Designing an antibody Fv against Burkholderiales cytochrome c

The target is a cytochrome c from Burkholderiales: MRRNKTARGQRGLAALFLLTALSLSVEANAQAGREKAAQCFTCHGADGIAKTPDAPNLAGQNEAYLVKAINDYKSGARKHEIMAMMTRNLSAAEIGQLAAYYSRIEIVVKVP

The starting antibody Fv is: VH: QVQLVQSGAEVKKPGASVKVSCKGSGYTFTSFSMHWVRQAPGQRLEWIGEIDTKKGEPKYNQKFKGRVTLTVDISASTAYMELSSLRSEDTAVYYCARTIYGAGVILDIWGQGTLVTVSS VL: DVVMTQSPLSLPVTPGEPASISCRSSQSLEDDDGFNYLNWYLQKPGQSPQLLIYGASFRFSGVPDRFSGSGSGTDFTLKISRVEAEDVGVYYCMQSYQDPYTFGQGTKVEIK

Structure prediction before any mutation:
Amino acid sequence: MRRNKTARGQRGLAALFLLTALSLSVEANAQAGREKAAQCFTCHGADGIAKTPDAPNLAGQNEAYLVKAINDYKSGARKHEIMAMMTRNLSAAEIGQLAAYYSRIEIVVKVP
Amino acid sequence: QVQLVQSGAEVKKPGASVKVSCKGSGYTFTSFSMHWVRQAPGQRLEWIGEIDTKKGEPKYNQKFKGRVTLTVDISASTAYMELSSLRSEDTAVYYCARTIYGAGVILDIWGQGTLVTVSS
Amino acid sequence: DVVMTQSPLSLPVTPGEPASISCRSSQSLEDDDGFNYLNWYLQKPGQSPQLLIYGASFRFSGVPDRFSGSGSGTDFTLKISRVEAEDVGVYYCMQSYQDPYTFGQGTKVEIK
């Protein structure tokens, strides 16, 4: 009984630390994403609702799609003069942060 | 290669007009607005105005209202700035510079400059 | 009009040493989303201005990483971590928050 309580307590504390560490890591990535995304705000919006007619909305788009699209602009696989300039210097980590930021914006859809 | 090439230097008398051209090449002209900025000798840069190259709609610094006209010829990928009723204090290097829509005014490519000298 | 004030106006620097340029605006350049409409330009001798920093802190593509920008609201700083001979010229801050868009007086950086 005491062994099982101590083992469960140690596993419980380790699981709590792992869950807390994962949660802090997700929050830090999202916060860093917003700071990095500020360079995108004048076209795509801080809320992911585009401010210019030539820019798409980004709010709630699939995270994996955003990563692919940004990488495709950076590599030139997807052509766009402005997005190529804006993505050229982004690292893989920064791309992940931008994708996490915009993909996690909640959208509500009203179907006609 | 992306570049903006401006027309050559001009010498004008007070009261005359000048029209400076700015030809863009190596990029999609209508994807970028065009701005005009001048620099008098020993002075800071001064914003003159901008033009939406897609719609041809200008916006002017109020200081120049009534004397400046900004236009574009999309088919020639060329922007123009005309300044009328010239005075000696209009002696400056005049620059064109492009910016993207909605990114704020981010002047990423500049022309080489056009010296306009106004002397009697 | 928004008045832009730079200091110092003249900055002699020994090659390899850091440089710091201050820009202050008469009103806040920060929008409701936290974007700062402040750019930095370098005009090398006999050349047109060239873009270094936009949005107070975003390094433009192709600009060396020894250039960094910081600040928000009314106070902004450009830093060069190690000045090179090619960095000589006049540095200008520019606000694009309020029409008419205005520039600072310039800071002349020279090798001593």

Binder residues are marked HC (heavy chain) or LC (light chain) and numbered sequentially along each chain; unmarked residues belong to the target. All structures and binding outcomes here come from computation, not measurement.

At the starting site, HC Phe32 and HC Ile100 lie against hydrophobic Ile82 and Met85, while HC Thr28 hydrogen-bonds to Glu81. LC aromatic rings cover a helical stretch at Ala38, Gln39 and Thr42, and LC Asp33 forms a salt bridge with Lys51.

Q: What happens on mutating HC tyrosine 101 to arginine and HC glycine 104 to alanine?

A: The variant ranks better and becomes the working design. HC Arg101 grazes Thr52 and Pro53, where tyrosine grazed Cys43 and Thr52, and HC Ala104 just reaches Thr42. Elsewhere, Glu81 trades HC Thr28 for a salt bridge with HC Arg98, and LC Phe60 meets Met85. Neither mutation can be credited alone.

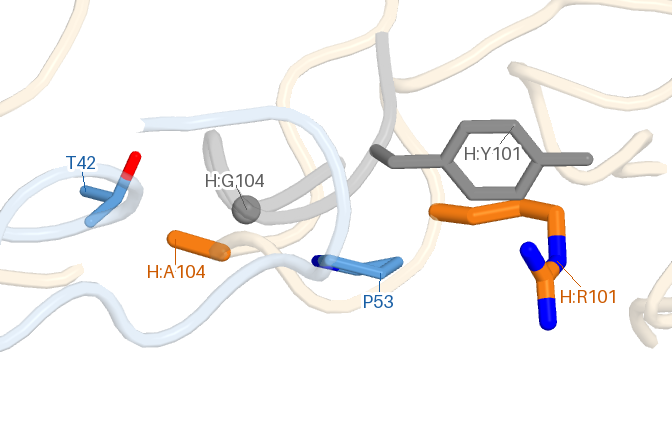
HC tyrosine 101 to arginine and glycine 104 to alanine near Thr42 and Pro53, with old side chains gray, new ones orange and target residues blue. Here and below, any dashes link polar atoms that lie close in one sampled model; the text follows the consensus of the predictions, so the two can differ.

Q: What about HC serine 31 to threonine with HC glycine 102 to isoleucine?

A: Predicted affinity is about the same, so the working design stays. HC Thr31 engages Glu81 and Ile82, and HC Ile102 rests against Pro53, but lost contacts with Cys43 and Thr42 may offset these additions.

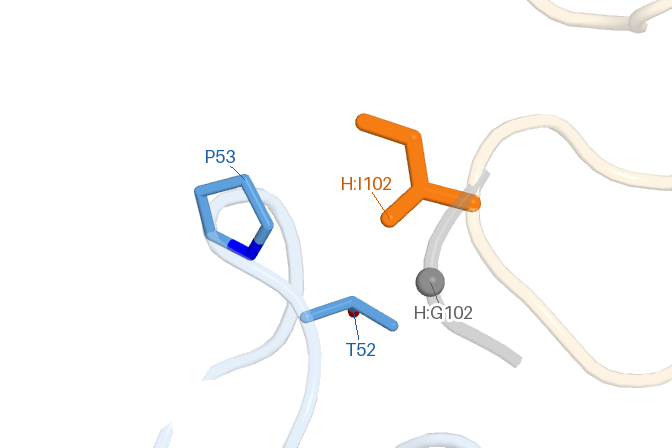
HC glycine 102 to isoleucine, near Thr52 and Pro53.

Q: And HC serine 31 to arginine, alone?

A: This is a predicted gain, and it is kept. Serine only brushed Asp54, whereas the long, positive arginine forms a salt bridge with it. Glu81 also switches back from HC Arg98 to HC Thr28. Either change may help in this setting.

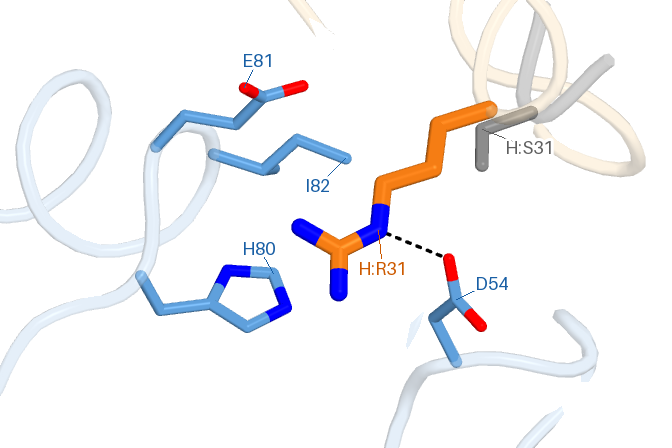
HC serine 31 to arginine, with Asp54, His80, Glu81 and Ile82.

Q: How do HC threonine 28 to arginine, HC arginine 31 to asparagine and LC aspartate 33 to glutamate fare?

A: Together they rank worse. The HC Thr28 hydrogen bonds and the Asp54 salt bridge disappear, while the longer LC Glu33 holds Lys51 but leaves Phe41. Any of these losses could contribute.

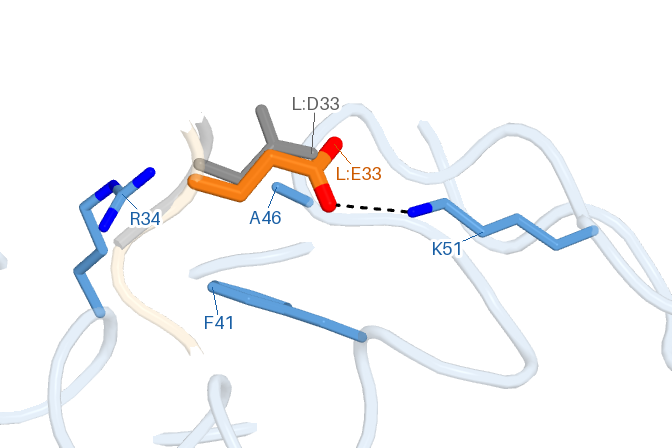
LC aspartate 33 to glutamate, with Arg34, Phe41, Ala46 and Lys51.

Q: What follows from HC tyrosine 27 to asparagine, HC isoleucine 100 to leucine and LC arginine 59 to lysine?

A: Predicted affinity is lower. HC Leu100 keeps Ile82 but loses Cys43, so branching may matter. Faint contacts with Glu81 and Asn89 also vanish, as do the HC Thr28 hydrogen bonds.

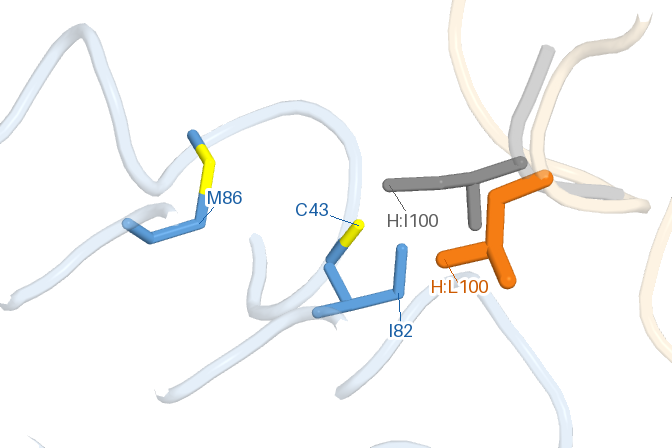
HC isoleucine 100 to leucine, with Cys43, Ile82 and Met86.

Q: What of HC arginine 101 to histidine, HC alanine 104 to leucine and LC phenylalanine 35 to tyrosine?

A: The variant is inferior by the score. HC His101 has no stable contact, and HC Ile100 loses Cys43. The bulkier HC Leu104 still meets Thr42, while LC Tyr35 keeps only Ala38, perhaps reflecting crowding around Thr42.

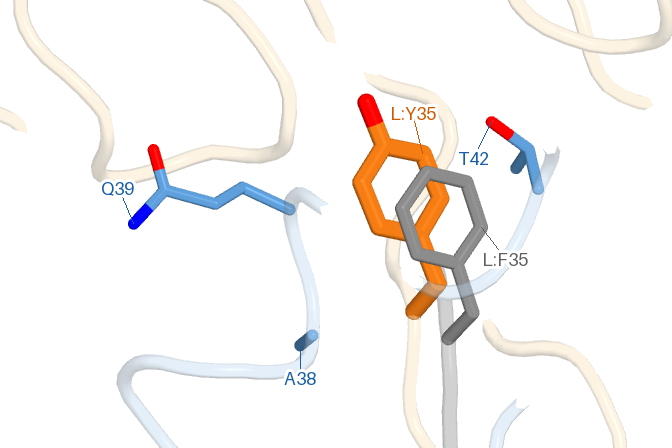
LC phenylalanine 35 to tyrosine, with Ala38, Gln39 and Thr42.

Q: What if LC phenylalanine 35 to tyrosine comes with HC isoleucine 106 to phenylalanine and LC tyrosine 97 to leucine?

A: This combination is superior by the score, and all three mutations carry forward. HC Phe106 reaches Met86, where isoleucine had no lasting contact. LC Tyr35 retains Ala38 and Thr42, and LC position 97 stays off the target. Aromatic rings pair well with methionine, making that contact a plausible cause, though it is not isolated.

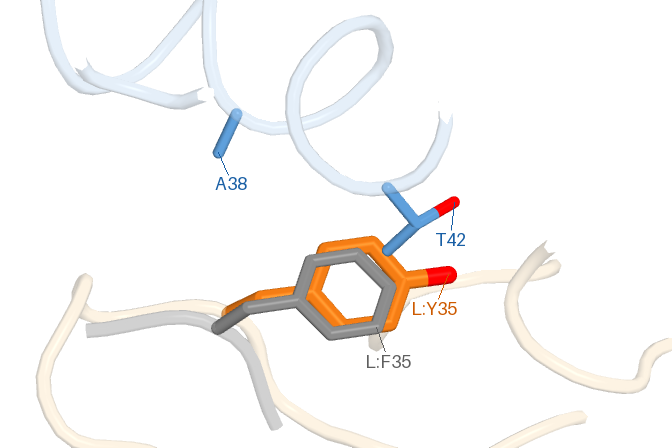
LC phenylalanine 35 to tyrosine, with Ala38 and Thr42.

Q: What comes of HC arginine 31 to serine, HC alanine 104 to glycine and LC glutamate 30 to valine?

A: The ranking is essentially unchanged, and the working design stands. HC Ser31 gives up salt bridges to Asp54 and, by now, Glu81. HC Gly104 keeps a backbone hydrogen bond to Thr42, and LC position 30 remains out of contact. LC Tyr37 settles against Thr42 and may compensate, but those salt bridges appear dispensable here.

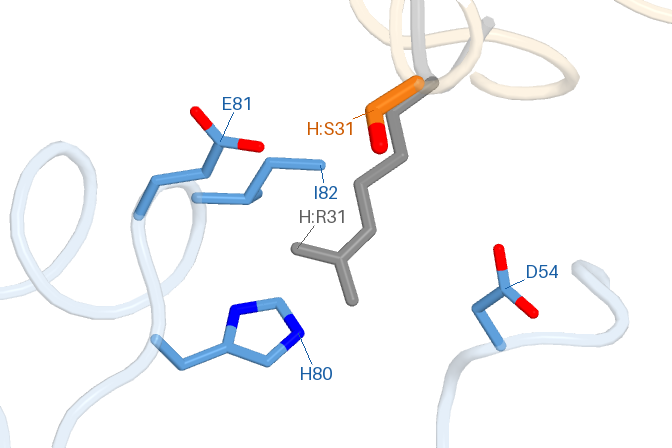
HC arginine 31 to serine, with Asp54, His80, Glu81 and Ile82.

Q: How about HC alanine 104 to asparagine with LC phenylalanine 58 to tyrosine?

A: The result is a predicted loss. HC Asn104 preserves the Thr42 contacts. LC Tyr58 hydrogen-bonds to the Glu35 backbone but leaves Lys36 and Ala38, possibly a poor trade. LC Asp33 also shifts its salt bridge from Lys51 to Arg34.

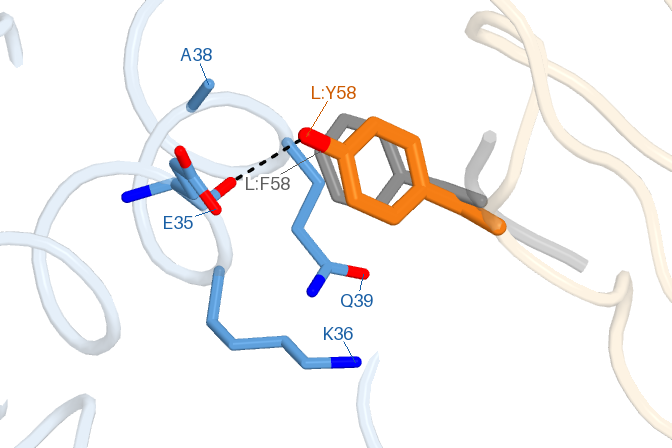
LC phenylalanine 58 to tyrosine, with Glu35, Lys36, Ala38 and Gln39.

Q: Where do HC isoleucine 100 to threonine, HC arginine 101 to lysine and LC arginine 59 to tyrosine lead?

A: To lower predicted affinity. The smaller, polar HC Thr100 loses Met85, HC Lys101 no longer grazes Pro53, and LC Tyr59 lacks arginine's backbone hydrogen bond to Asn89. Thinner hydrophobic coverage may be part of the cost.

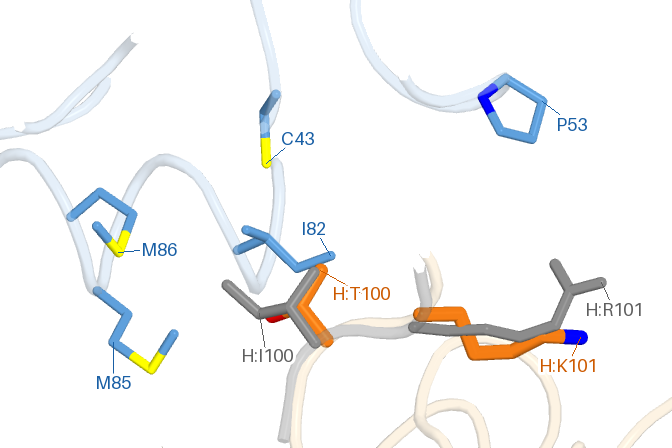
HC isoleucine 100 to threonine and arginine 101 to lysine, with Pro53, Ile82 and Met85.

Q: What does HC arginine 98 to phenylalanine do alone?

A: It ranks far worse. Arginine only skimmed Met85, and the new complex cannot be modelled reliably, so contacts offer no explanation. The arginine may support the shape of the third HC binding loop.

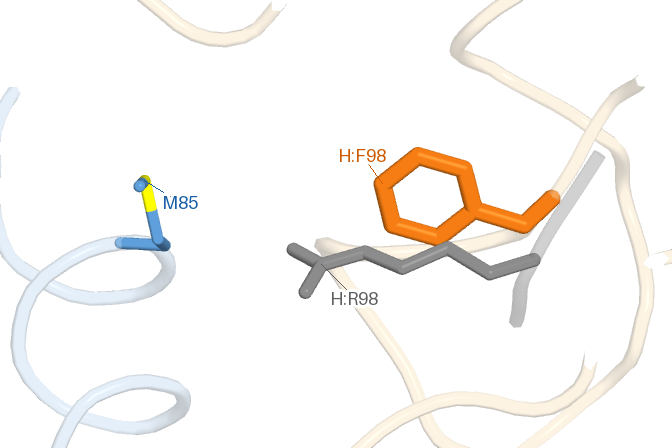
HC arginine 98 to phenylalanine, near Met85.

Q: And HC arginine 31 to asparagine, HC isoleucine 100 to valine and LC tyrosine 35 to glutamine?

A: The predicted loss is large. HC Asn31 retains only a hydrogen bond to Glu81, the shorter HC Val100 misses Met85, and LC Gln35 moves from Ala38 and Thr42 to Phe41. Loosening both helical patches at once may explain the size.

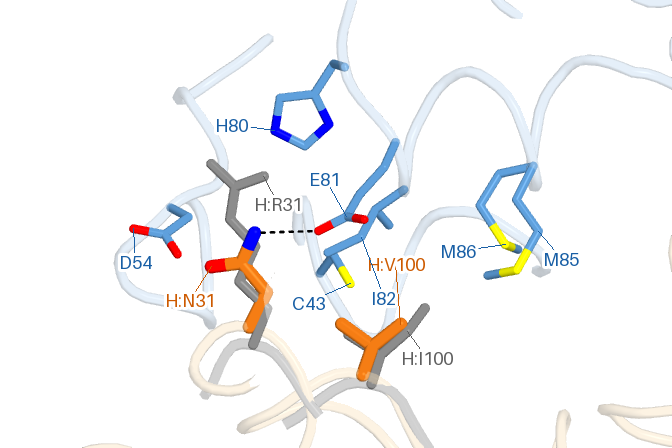
HC arginine 31 to asparagine and isoleucine 100 to valine, with Asp54, Glu81, Ile82 and Met85.

Q: What results from HC tyrosine 27 to phenylalanine, LC tyrosine 35 to arginine and LC tyrosine 37 to isoleucine?

A: Predicted affinity is much lower. HC Phe27 still brushes Glu81, and LC Arg35 even adds Phe41. However, LC Ile37 leaves Thr42, HC Ala104 loses its close fit there, and LC Asp33 loses Phe41 and Lys51. The new positive charge may disturb that salt bridge.

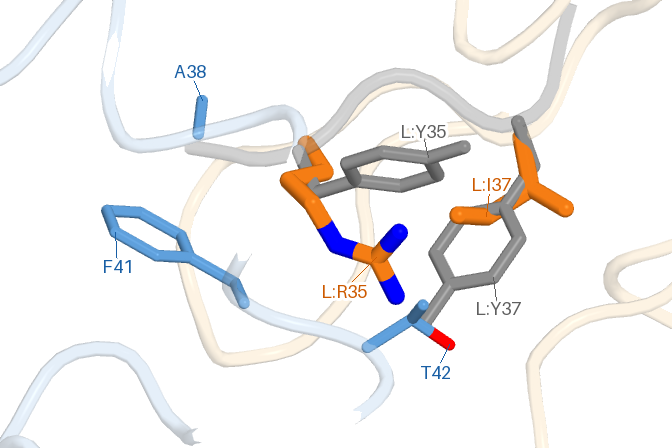
LC tyrosine 35 to arginine and tyrosine 37 to isoleucine, with Ala38, Phe41 and Thr42.

Q: How do HC tyrosine 27 to aspartate, HC aspartate 108 to isoleucine and LC phenylalanine 60 to leucine compare?

A: The variant is far inferior by the score. HC Ile108 closes on Met85 and LC Leu60 preserves the old contacts, but Glu81 loses its bonds to HC Thr28 and HC Arg31. HC Asp27 might repel Glu81, or removing HC Asp108 might unsettle its loop.

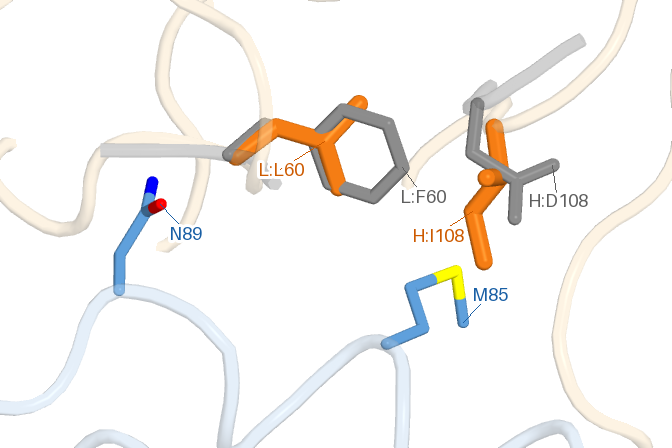
LC phenylalanine 60 to leucine and HC aspartate 108 to isoleucine, with Met85 and Asn89.

Q: What about LC tyrosine 37 to threonine with LC phenylalanine 58 to serine?

A: This pair ranks worse. LC Thr37 falls short of Thr42, and LC Ser58 only grazes Gln39, where phenylalanine covered Lys36, Ala38 and Gln39. Small polar side chains probably leave too much of this helix uncovered.

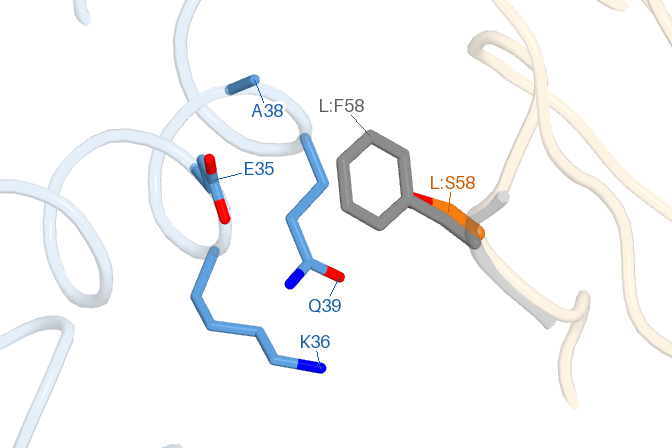
LC phenylalanine 58 to serine, with Glu35, Lys36, Ala38 and Gln39.

Q: What happens with HC alanine 104 to leucine and LC phenylalanine 58 to tyrosine?

A: There is a predicted loss. HC Leu104 loses Thr42, backbone hydrogen bond included, and LC Tyr58 again bonds to Glu35 while leaving Lys36. Either larger side chain could be disturbing the fit.

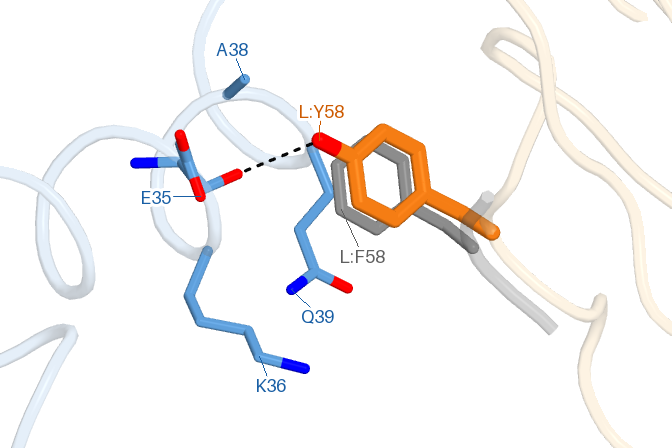
LC phenylalanine 58 to tyrosine, beside Glu35, Lys36, Ala38 and Gln39.

The best design overall carries HC Arg31, HC Arg101, HC Ala104, HC Phe106, LC Tyr35 and LC Leu97. It ranks far better than the start, and its interface is predicted with confidence.

Its sequence is: VH: QVQLVQSGAEVKKPGASVKVSCKGSGYTFTRFSMHWVRQAPGQRLEWIGEIDTKKGEPKYNQKFKGRVTLTVDISASTAYMELSSLRSEDTAVYYCARTIRGAAVFLDIWGQGTLVTVSS VL: DVVMTQSPLSLPVTPGEPASISCRSSQSLEDDDGYNYLNWYLQKPGQSPQLLIYGASFRFSGVPDRFSGSGSGTDFTLKISRVEAEDVGVYYCMQSLQDPYTFGQGTKVEIK

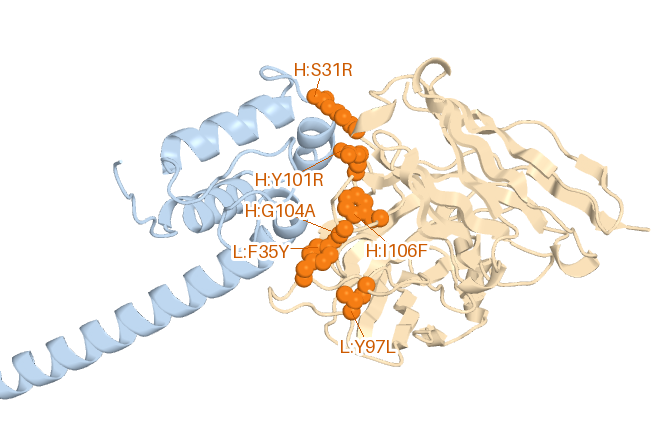
The final complex, with the target pale blue, the binder pale orange and side chains that differ from the start as orange spheres.

So what does this target want? The predictions favor hydrophobic cover over Ile82, Met85 and Met86, supplied by isoleucine at HC 100 and aromatic rings at HC 32, HC 106, LC 54 and LC 60. Along the helix from Lys36 to Thr42, they favor phenylalanine at LC 58, an aromatic ring at LC 35 and a small residue at HC 104. Polar partners surround these patches: HC Thr28 for Glu81, LC Asp33 for Lys51, and HC Arg31 for Asp54, the last helpful in one setting but replaceable in another.

The clearest predicted warning is against phenylalanine in place of HC Arg98, despite that arginine's scant contact. Less certainly, since the mutations come in groups, the predictions disfavor shrinking or reshaping HC Ile100, enlarging HC Ala104, replacing HC Tyr27, and trading the LC aromatic rings for small, polar or charged side chains.